Side-chain substitutions in a minibinder against an archaeal Lrp/AsnC regulator

A phenylalanine projects from a strand of the target, an Lrp/AsnC family transcriptional regulator from Candidatus Bathyarchaeota, and meets the first helix of a 71-residue minibinder. Nearby, the binder's single strand pairs with another target strand. All structures and binding changes described here come from computation, not from experiment.

Target sequence: MPIAFVLINAEIGSEGEVLQALRDIEGIEEAYSVYGVYDIVAKVKAESMDKLKDIVTWRIRRLNKVRSTLTMIVIEEMQR

Starting binder sequence: HRESTASVVLRFLREVAAESGGDLRIVLIEDTPANRRLVLEFLRELEEGAPELPADVRRMVREFTRKIEAQ

Substituted residues always belong to the binder. Each design is built from, and compared with, the best sequence so far, called the parent sequence.

(1) Val9→Ala shortens a first-helix residue that rests against target Val41. Introducing it is predicted to lower binding. Ala9 finds no lasting partner, probably because a methyl group cannot reach the hydrophobic surface that valine covers.

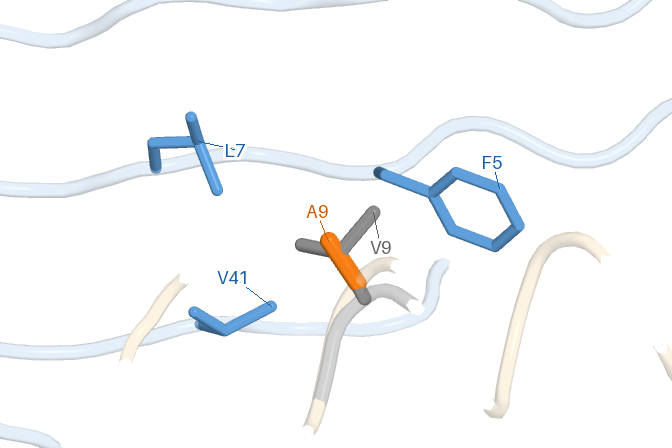
Val9→Ala beside target Phe5, Leu7 and Val41, with the old side chain gray, the new one orange and target residues blue. Each close-up shows one of several predicted models, with close polar atoms joined by dashes; the text follows the consensus of the predictions, so the two can differ.

(2) Arg2→Asp and Ser4→Asp alter the N-terminal loop. Arg2 forms a salt bridge with target Glu15, hydrogen-bonds to Ser33 and touches Val34, while Ser4 lies against target Tyr35. The predicted affinity falls. Asp4 keeps its contact, but Asp2 only grazes the target. Losing the salt bridge is a plausible cause, although the two effects cannot be separated.

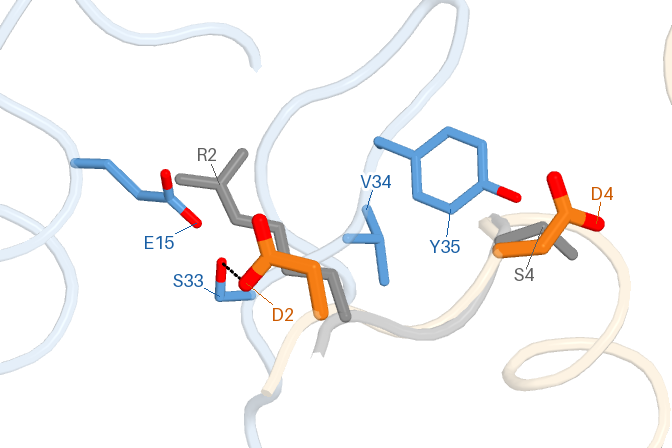
Arg2→Asp and Ser4→Asp with target Glu15, Ser33, Val34 and Tyr35.

(3) Phe64→Leu replaces a third-helix ring that touches target Met72. So edited, the binder is expected to bind more strongly, and it becomes the parent sequence. Leu64 has no steady target contact, while binder Phe42 now reaches target Leu7. The smaller residue may let the helices settle differently, but the contacts offer no clear explanation.

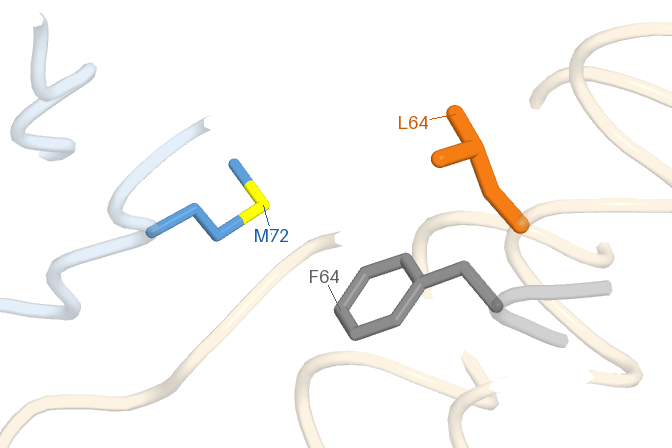
Phe64→Leu near target Met72.

(4) Arg2→Ile removes the partner of target Glu15, and Leu28→Ile alters a strand residue that only brushes target Thr71 and Met72. When the pair is modelled, the complex is destabilized. Ile2 meets target Val34 and Tyr35, and Ile28 meets Leu70. These nonpolar contacts may not compensate for arginine's polar bonds.

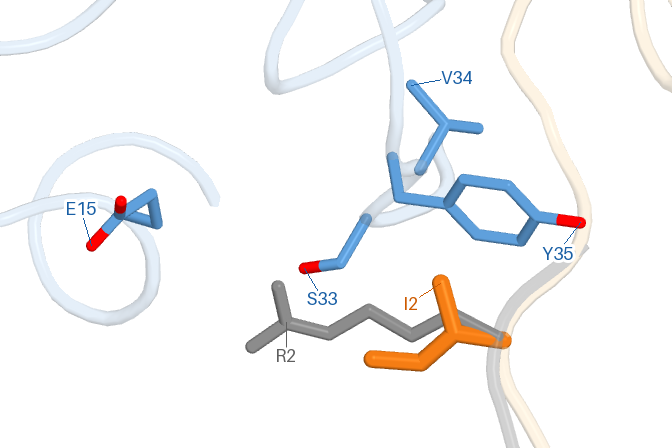
Arg2→Ile with target Glu15, Ser33, Val34 and Tyr35.

(5) Ser4→Gly removes the side chain beside target Tyr35, and Leu28→Val shortens the loosely engaged strand residue. Introducing both is predicted to weaken binding. Val28 reaches target Leu70, but Gly4 scarcely meets the surface and binder Leu24 loses target Val74. Added flexibility from glycine could contribute.

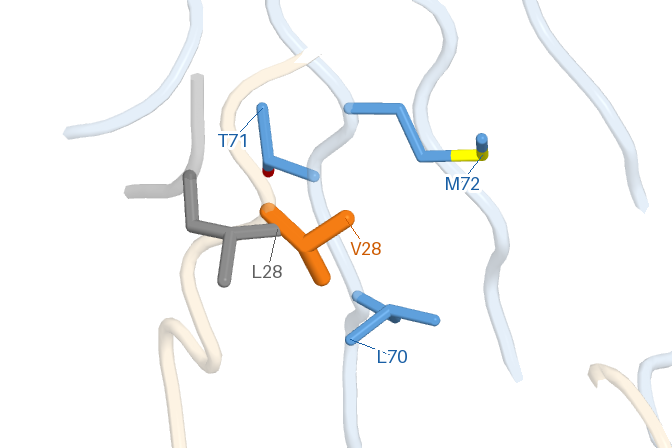
Leu28→Val with target Leu70, Thr71 and Met72.

(6) Val16→Trp enlarges a first-helix residue seated against target Ile3 and Phe5. Predicted affinity drops sharply. The binder can no longer be placed with confidence, which suggests that the space is too small for an indole ring.

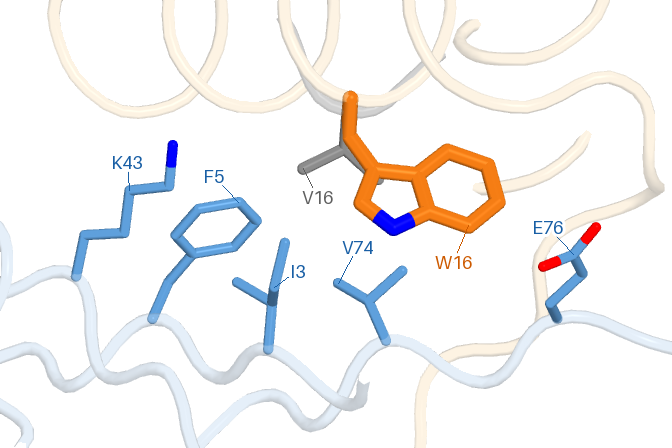
Val16→Trp among target Ile3, Phe5, Lys43, Val74 and Glu76.

(7) Arg11→Glu reverses a charge paired with target Glu30, and Leu24→Val shortens a strand residue touching target Val74 and Glu76. With these substitutions, the binder is expected to bind less strongly. Glu11 has no stable partner and Val24 makes only glancing contact, so either lost charge pairing or lost packing could be responsible.

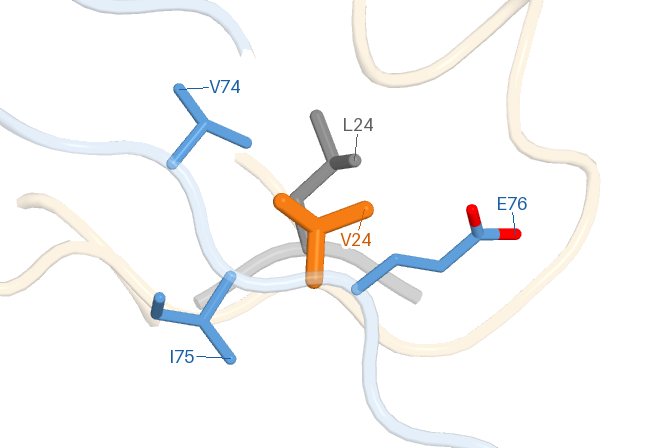
Leu24→Val with target Val74, Ile75 and Glu76.

(8) Thr5→Tyr and Ser20→Lys enlarge residues at either end of the first helix. Thr5 hydrogen-bonds to the backbone of target Tyr35 and touches Tyr38, and Ser20 touches target Glu76. In the model, the complex is destabilized. Tyr5 nevertheless spreads over target Leu7 and the stretch from Val34 to Tyr38, while Lys20 adds contacts with target Met1 and Ile3. These gains do not explain the result, though binder Phe42 does lose target Leu7.

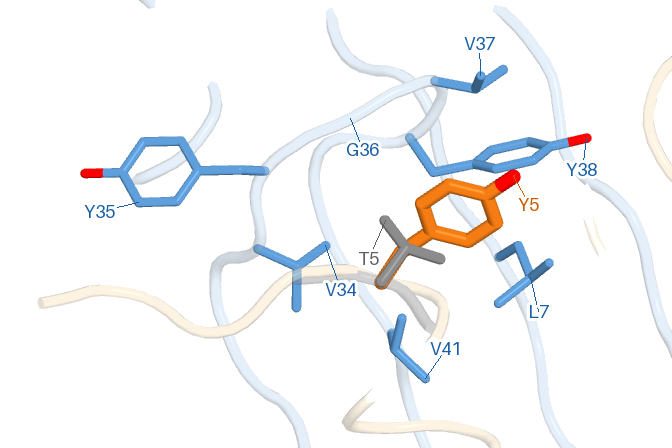
Thr5→Tyr with target Leu7, Val34, Tyr35 and Tyr38.

(9) Thr5→Ala removes the hydroxyl that bonds to the backbone of target Tyr35. Introducing it is predicted to leave binding about the same, and the parent sequence is kept. Ala5 retains the main-chain hydrogen bond and touches target Val34, so the hydroxyl appears dispensable.

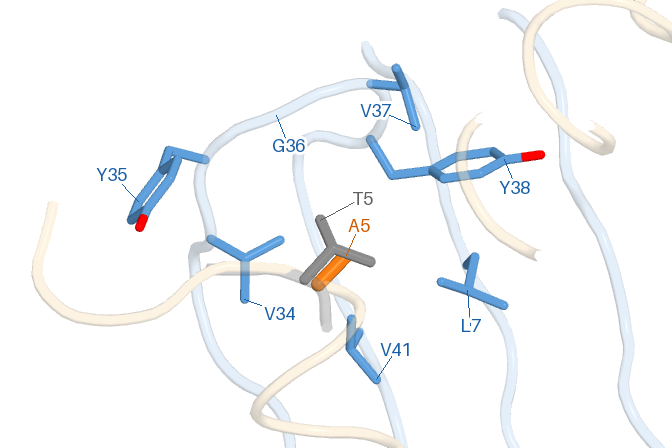
Thr5→Ala with target Val34, Tyr35 and Tyr38.

(10) Arg2→Tyr replaces the residue bridging to target Glu15, and Leu13→Val shortens a first-helix residue touching target Phe5. The computed affinity is far lower. Tyr2 retains only contact with target Ser33, while Val13 still meets Phe5. The missing salt bridge may matter, as may valine's poorer fit to a helix.

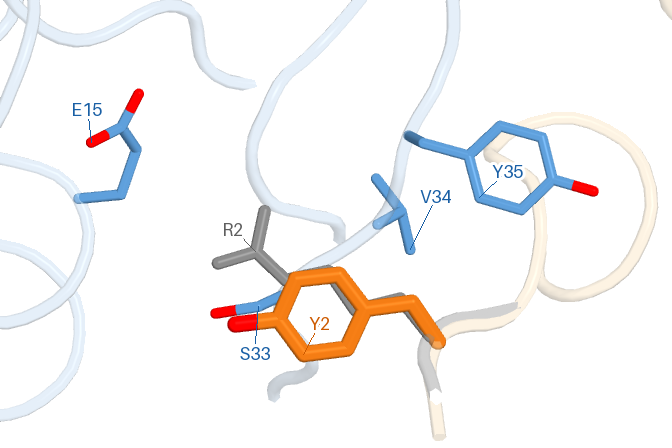
Arg2→Tyr with target Glu15, Ser33, Val34 and Tyr35.

(11) Leu13→Lys puts a charge where leucine lies against target Phe5. Edited this way, the binder is expected to bind much less strongly. No reliable arrangement of the complex emerges, plausibly because burying a charged amine in this nonpolar setting is costly.

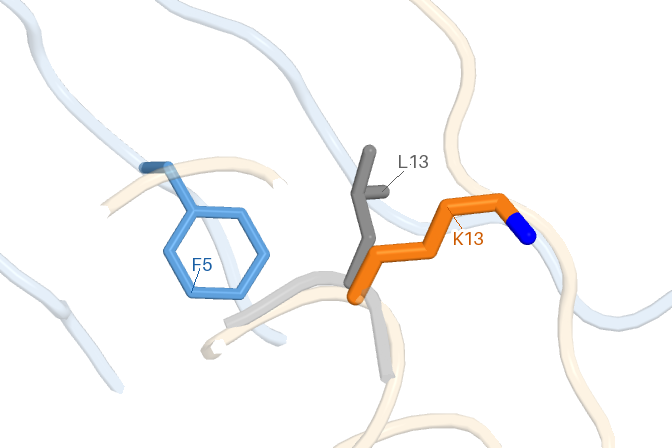
Leu13→Lys beside target Phe5.

(12) Arg2→Ser truncates the partner of target Glu15 and Ser33, and Leu28→Met changes the residue skimming target Thr71 and Met72. The modelled complex is greatly destabilized. Met28 gains target Leu70, but Ser2 merely brushes Tyr35. Every replacement of Arg2 has accompanied a predicted loss, which implicates the arginine, although none is tested alone.

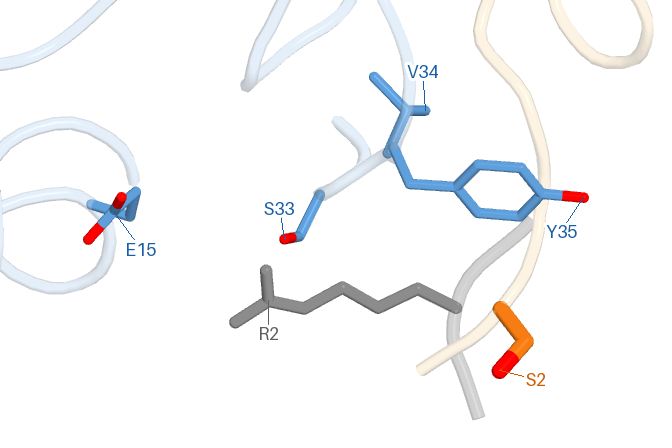
Arg2→Ser with target Glu15, Ser33, Val34 and Tyr35.

(13) Ile29→Asp alters the end of the binder strand, where isoleucine touches target Lys53 and Ile73 and pairs through its backbone with Thr71. Introducing it is predicted to lower binding. Asp29 engages target Arg61 instead, and backbone pairing shifts, with binder Asp23 replacing Arg25 opposite target Ile75. A nonpolar side chain here probably helps hold the strand in register.

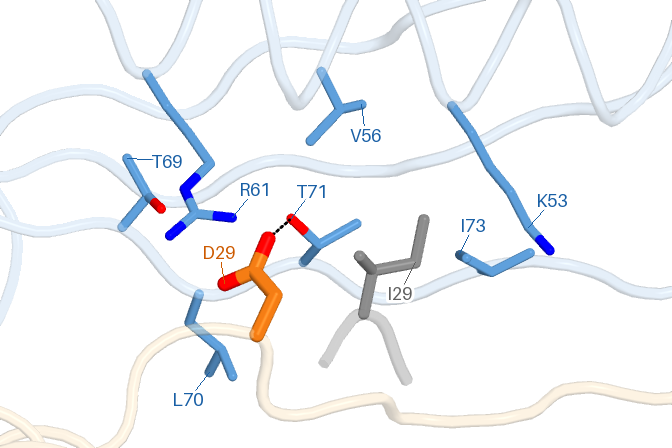
Ile29→Asp with target Lys53, Arg61, Thr71 and Ile73.

(14) Thr5→Ala, beside target Tyr35, is combined with Ile29→Trp, at the residue touching target Lys53 and Ile73. Predicted affinity rises, and both substitutions enter the parent sequence. Trp29 preserves the backbone pairing and extends its contacts to target Val56 and the side of Thr71. Since Thr5→Ala alone is roughly neutral, the likely source of the gain is the broad ring covering more nonpolar surface.

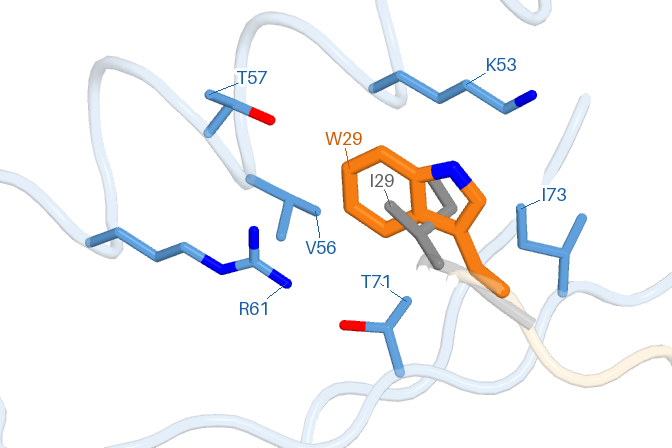
Ile29→Trp with target Lys53, Val56, Thr71 and Ile73.

(15) Arg25→Glu reverses a strand charge that forms a salt bridge with target Glu77. With this substitution, the binder is expected to bind far less strongly. Glu25 keeps its backbone bond to target Ile75 but loses Glu77, and binder Gly21 releases target Glu76. Repulsion from the target's acidic loop is the probable reason.

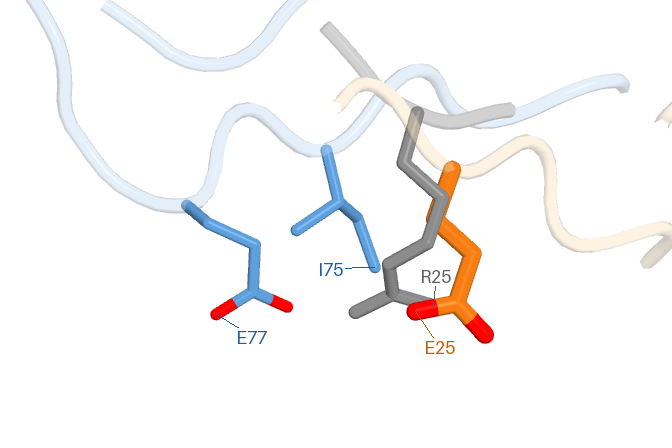
Arg25→Glu with target Ile75 and Glu77.

(16) Val27→Leu changes a strand residue touching target Ile73 and Ile75, while Trp29→Ile removes the ring lying against target Lys53 and Val56. When both are modelled, the complex is destabilized. Leu27 loses Ile75, and Ile29 keeps only its backbone bond. This fits a benefit from tryptophan, though leucine may also suit the strand less well than valine.

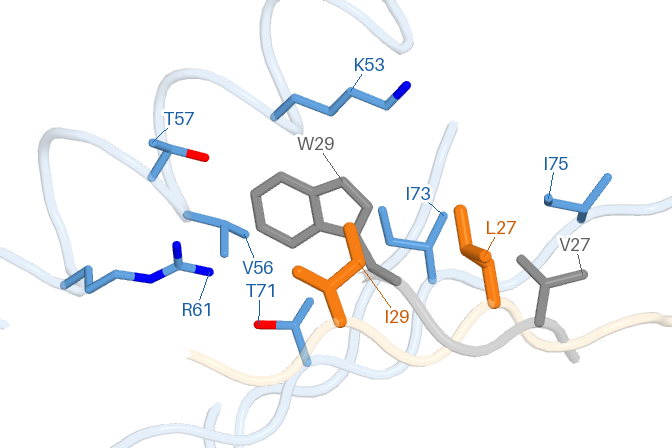
Trp29→Ile and Val27→Leu with target Lys53, Val56, Thr71, Ile73 and Ile75.

(17) Leu13→Phe enlarges the residue against target Phe5, and Arg25→Lys changes the partner of target Glu77. Introducing them is predicted to lower binding greatly. Both contacts survive, but binder Val9 loses Phe5, and binder Ser20 and Gly21 lose hydrogen bonds to target Glu76. The larger ring may displace the helix, although lysine could also be responsible.

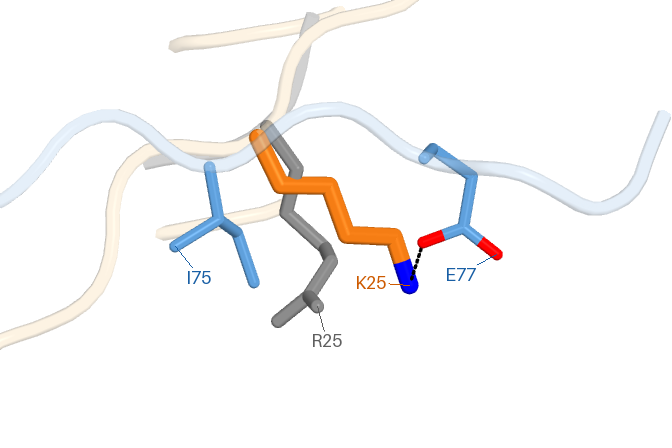
Arg25→Lys with target Ile75 and Glu77.

(18) Leu24→Ile alters the residue touching target Val74 and Glu76, and Arg25→Lys again replaces the partner of Glu77. The computed affinity falls steeply. Ile24 keeps only Val74, Lys25 forms no salt bridge, and binder Ser20, Gly21 and Gly22 all lose their hydrogen bonds to Glu76. Both lysine designs loosen this loop, hinting that arginine helps position it, but each carries a second substitution.

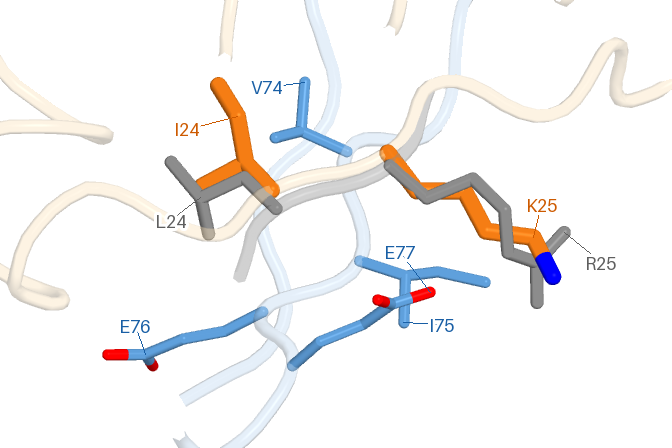
Arg25→Lys and Leu24→Ile with target Val74, Ile75, Glu76 and Glu77.

(19) Phe12→Glu replaces a first-helix ring surrounded by target Phe5, Glu30, Tyr32, Val41 and Lys43, and Leu28→Ile alters a residue skimming target Leu70 and Thr71. So edited, the binder is expected to bind more strongly, and both substitutions are retained. Glu12 still touches Phe5, hydrogen-bonds to Tyr32 and takes over the Lys43 salt bridge from binder Glu15, which no longer sits near the like charge of target Glu30. Ile28 remains peripheral. Better polar pairing is a reasonable explanation, although neither substitution is isolated.

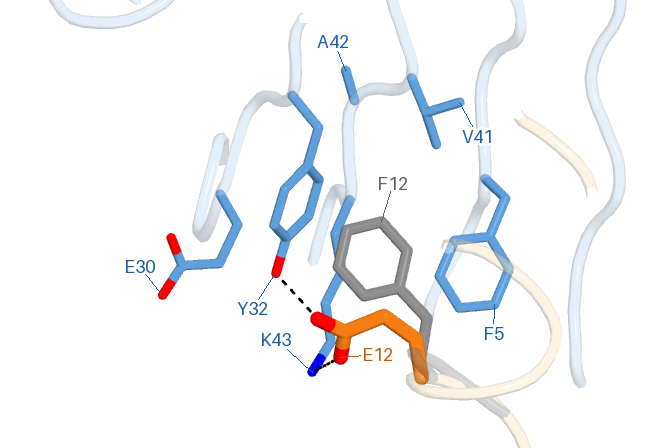
Phe12→Glu with target Phe5, Glu30, Tyr32, Val41 and Lys43.

Design 19 is the best overall, carrying Thr5→Ala, Phe12→Glu, Leu28→Ile, Ile29→Trp and Phe64→Leu. Its interface is modelled with confidence, and its predicted binding is far better than that of the starting binder.

Final binder sequence: HRESAASVVLRELREVAAESGGDLRIVIWEDTPANRRLVLEFLRELEEGAPELPADVRRMVRELTRKIEAQ

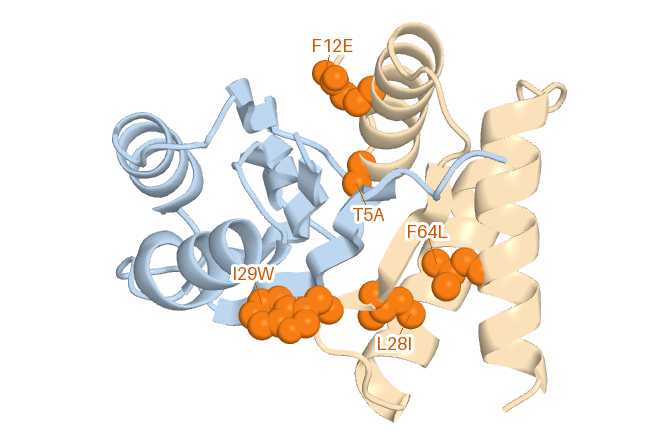
The final complex, with the target pale blue, the binder pale orange and side chains that differ from the start as orange spheres.

The predictions favor a binder that pairs a strand with target Thr71, Ile73 and Ile75 and lays a helix across target Phe5. On that strand, they favor Leu24 against target Val74, Arg25 opposite Glu77, Val27 against Ile75, and a large aromatic residue at position 29 over Lys53 and Val56. The preceding loop hydrogen-bonds to target Glu76 in the best design.

On the helix, they favor medium-sized aliphatic residues at positions 9, 13 and 16, while alanine suffices at position 5. Glutamate at position 12 appears to suit target Tyr32 and Lys43, and Arg2 seems worth retaining, though the evidence for both comes from paired substitutions. Away from these elements, leucine is preferred to phenylalanine at position 64.

The predictions argue against shrinking Val9, putting lysine at position 13 or tryptophan at 16, and placing acidic residues at 25 or 29. Added contacts alone do not ensure better predicted binding.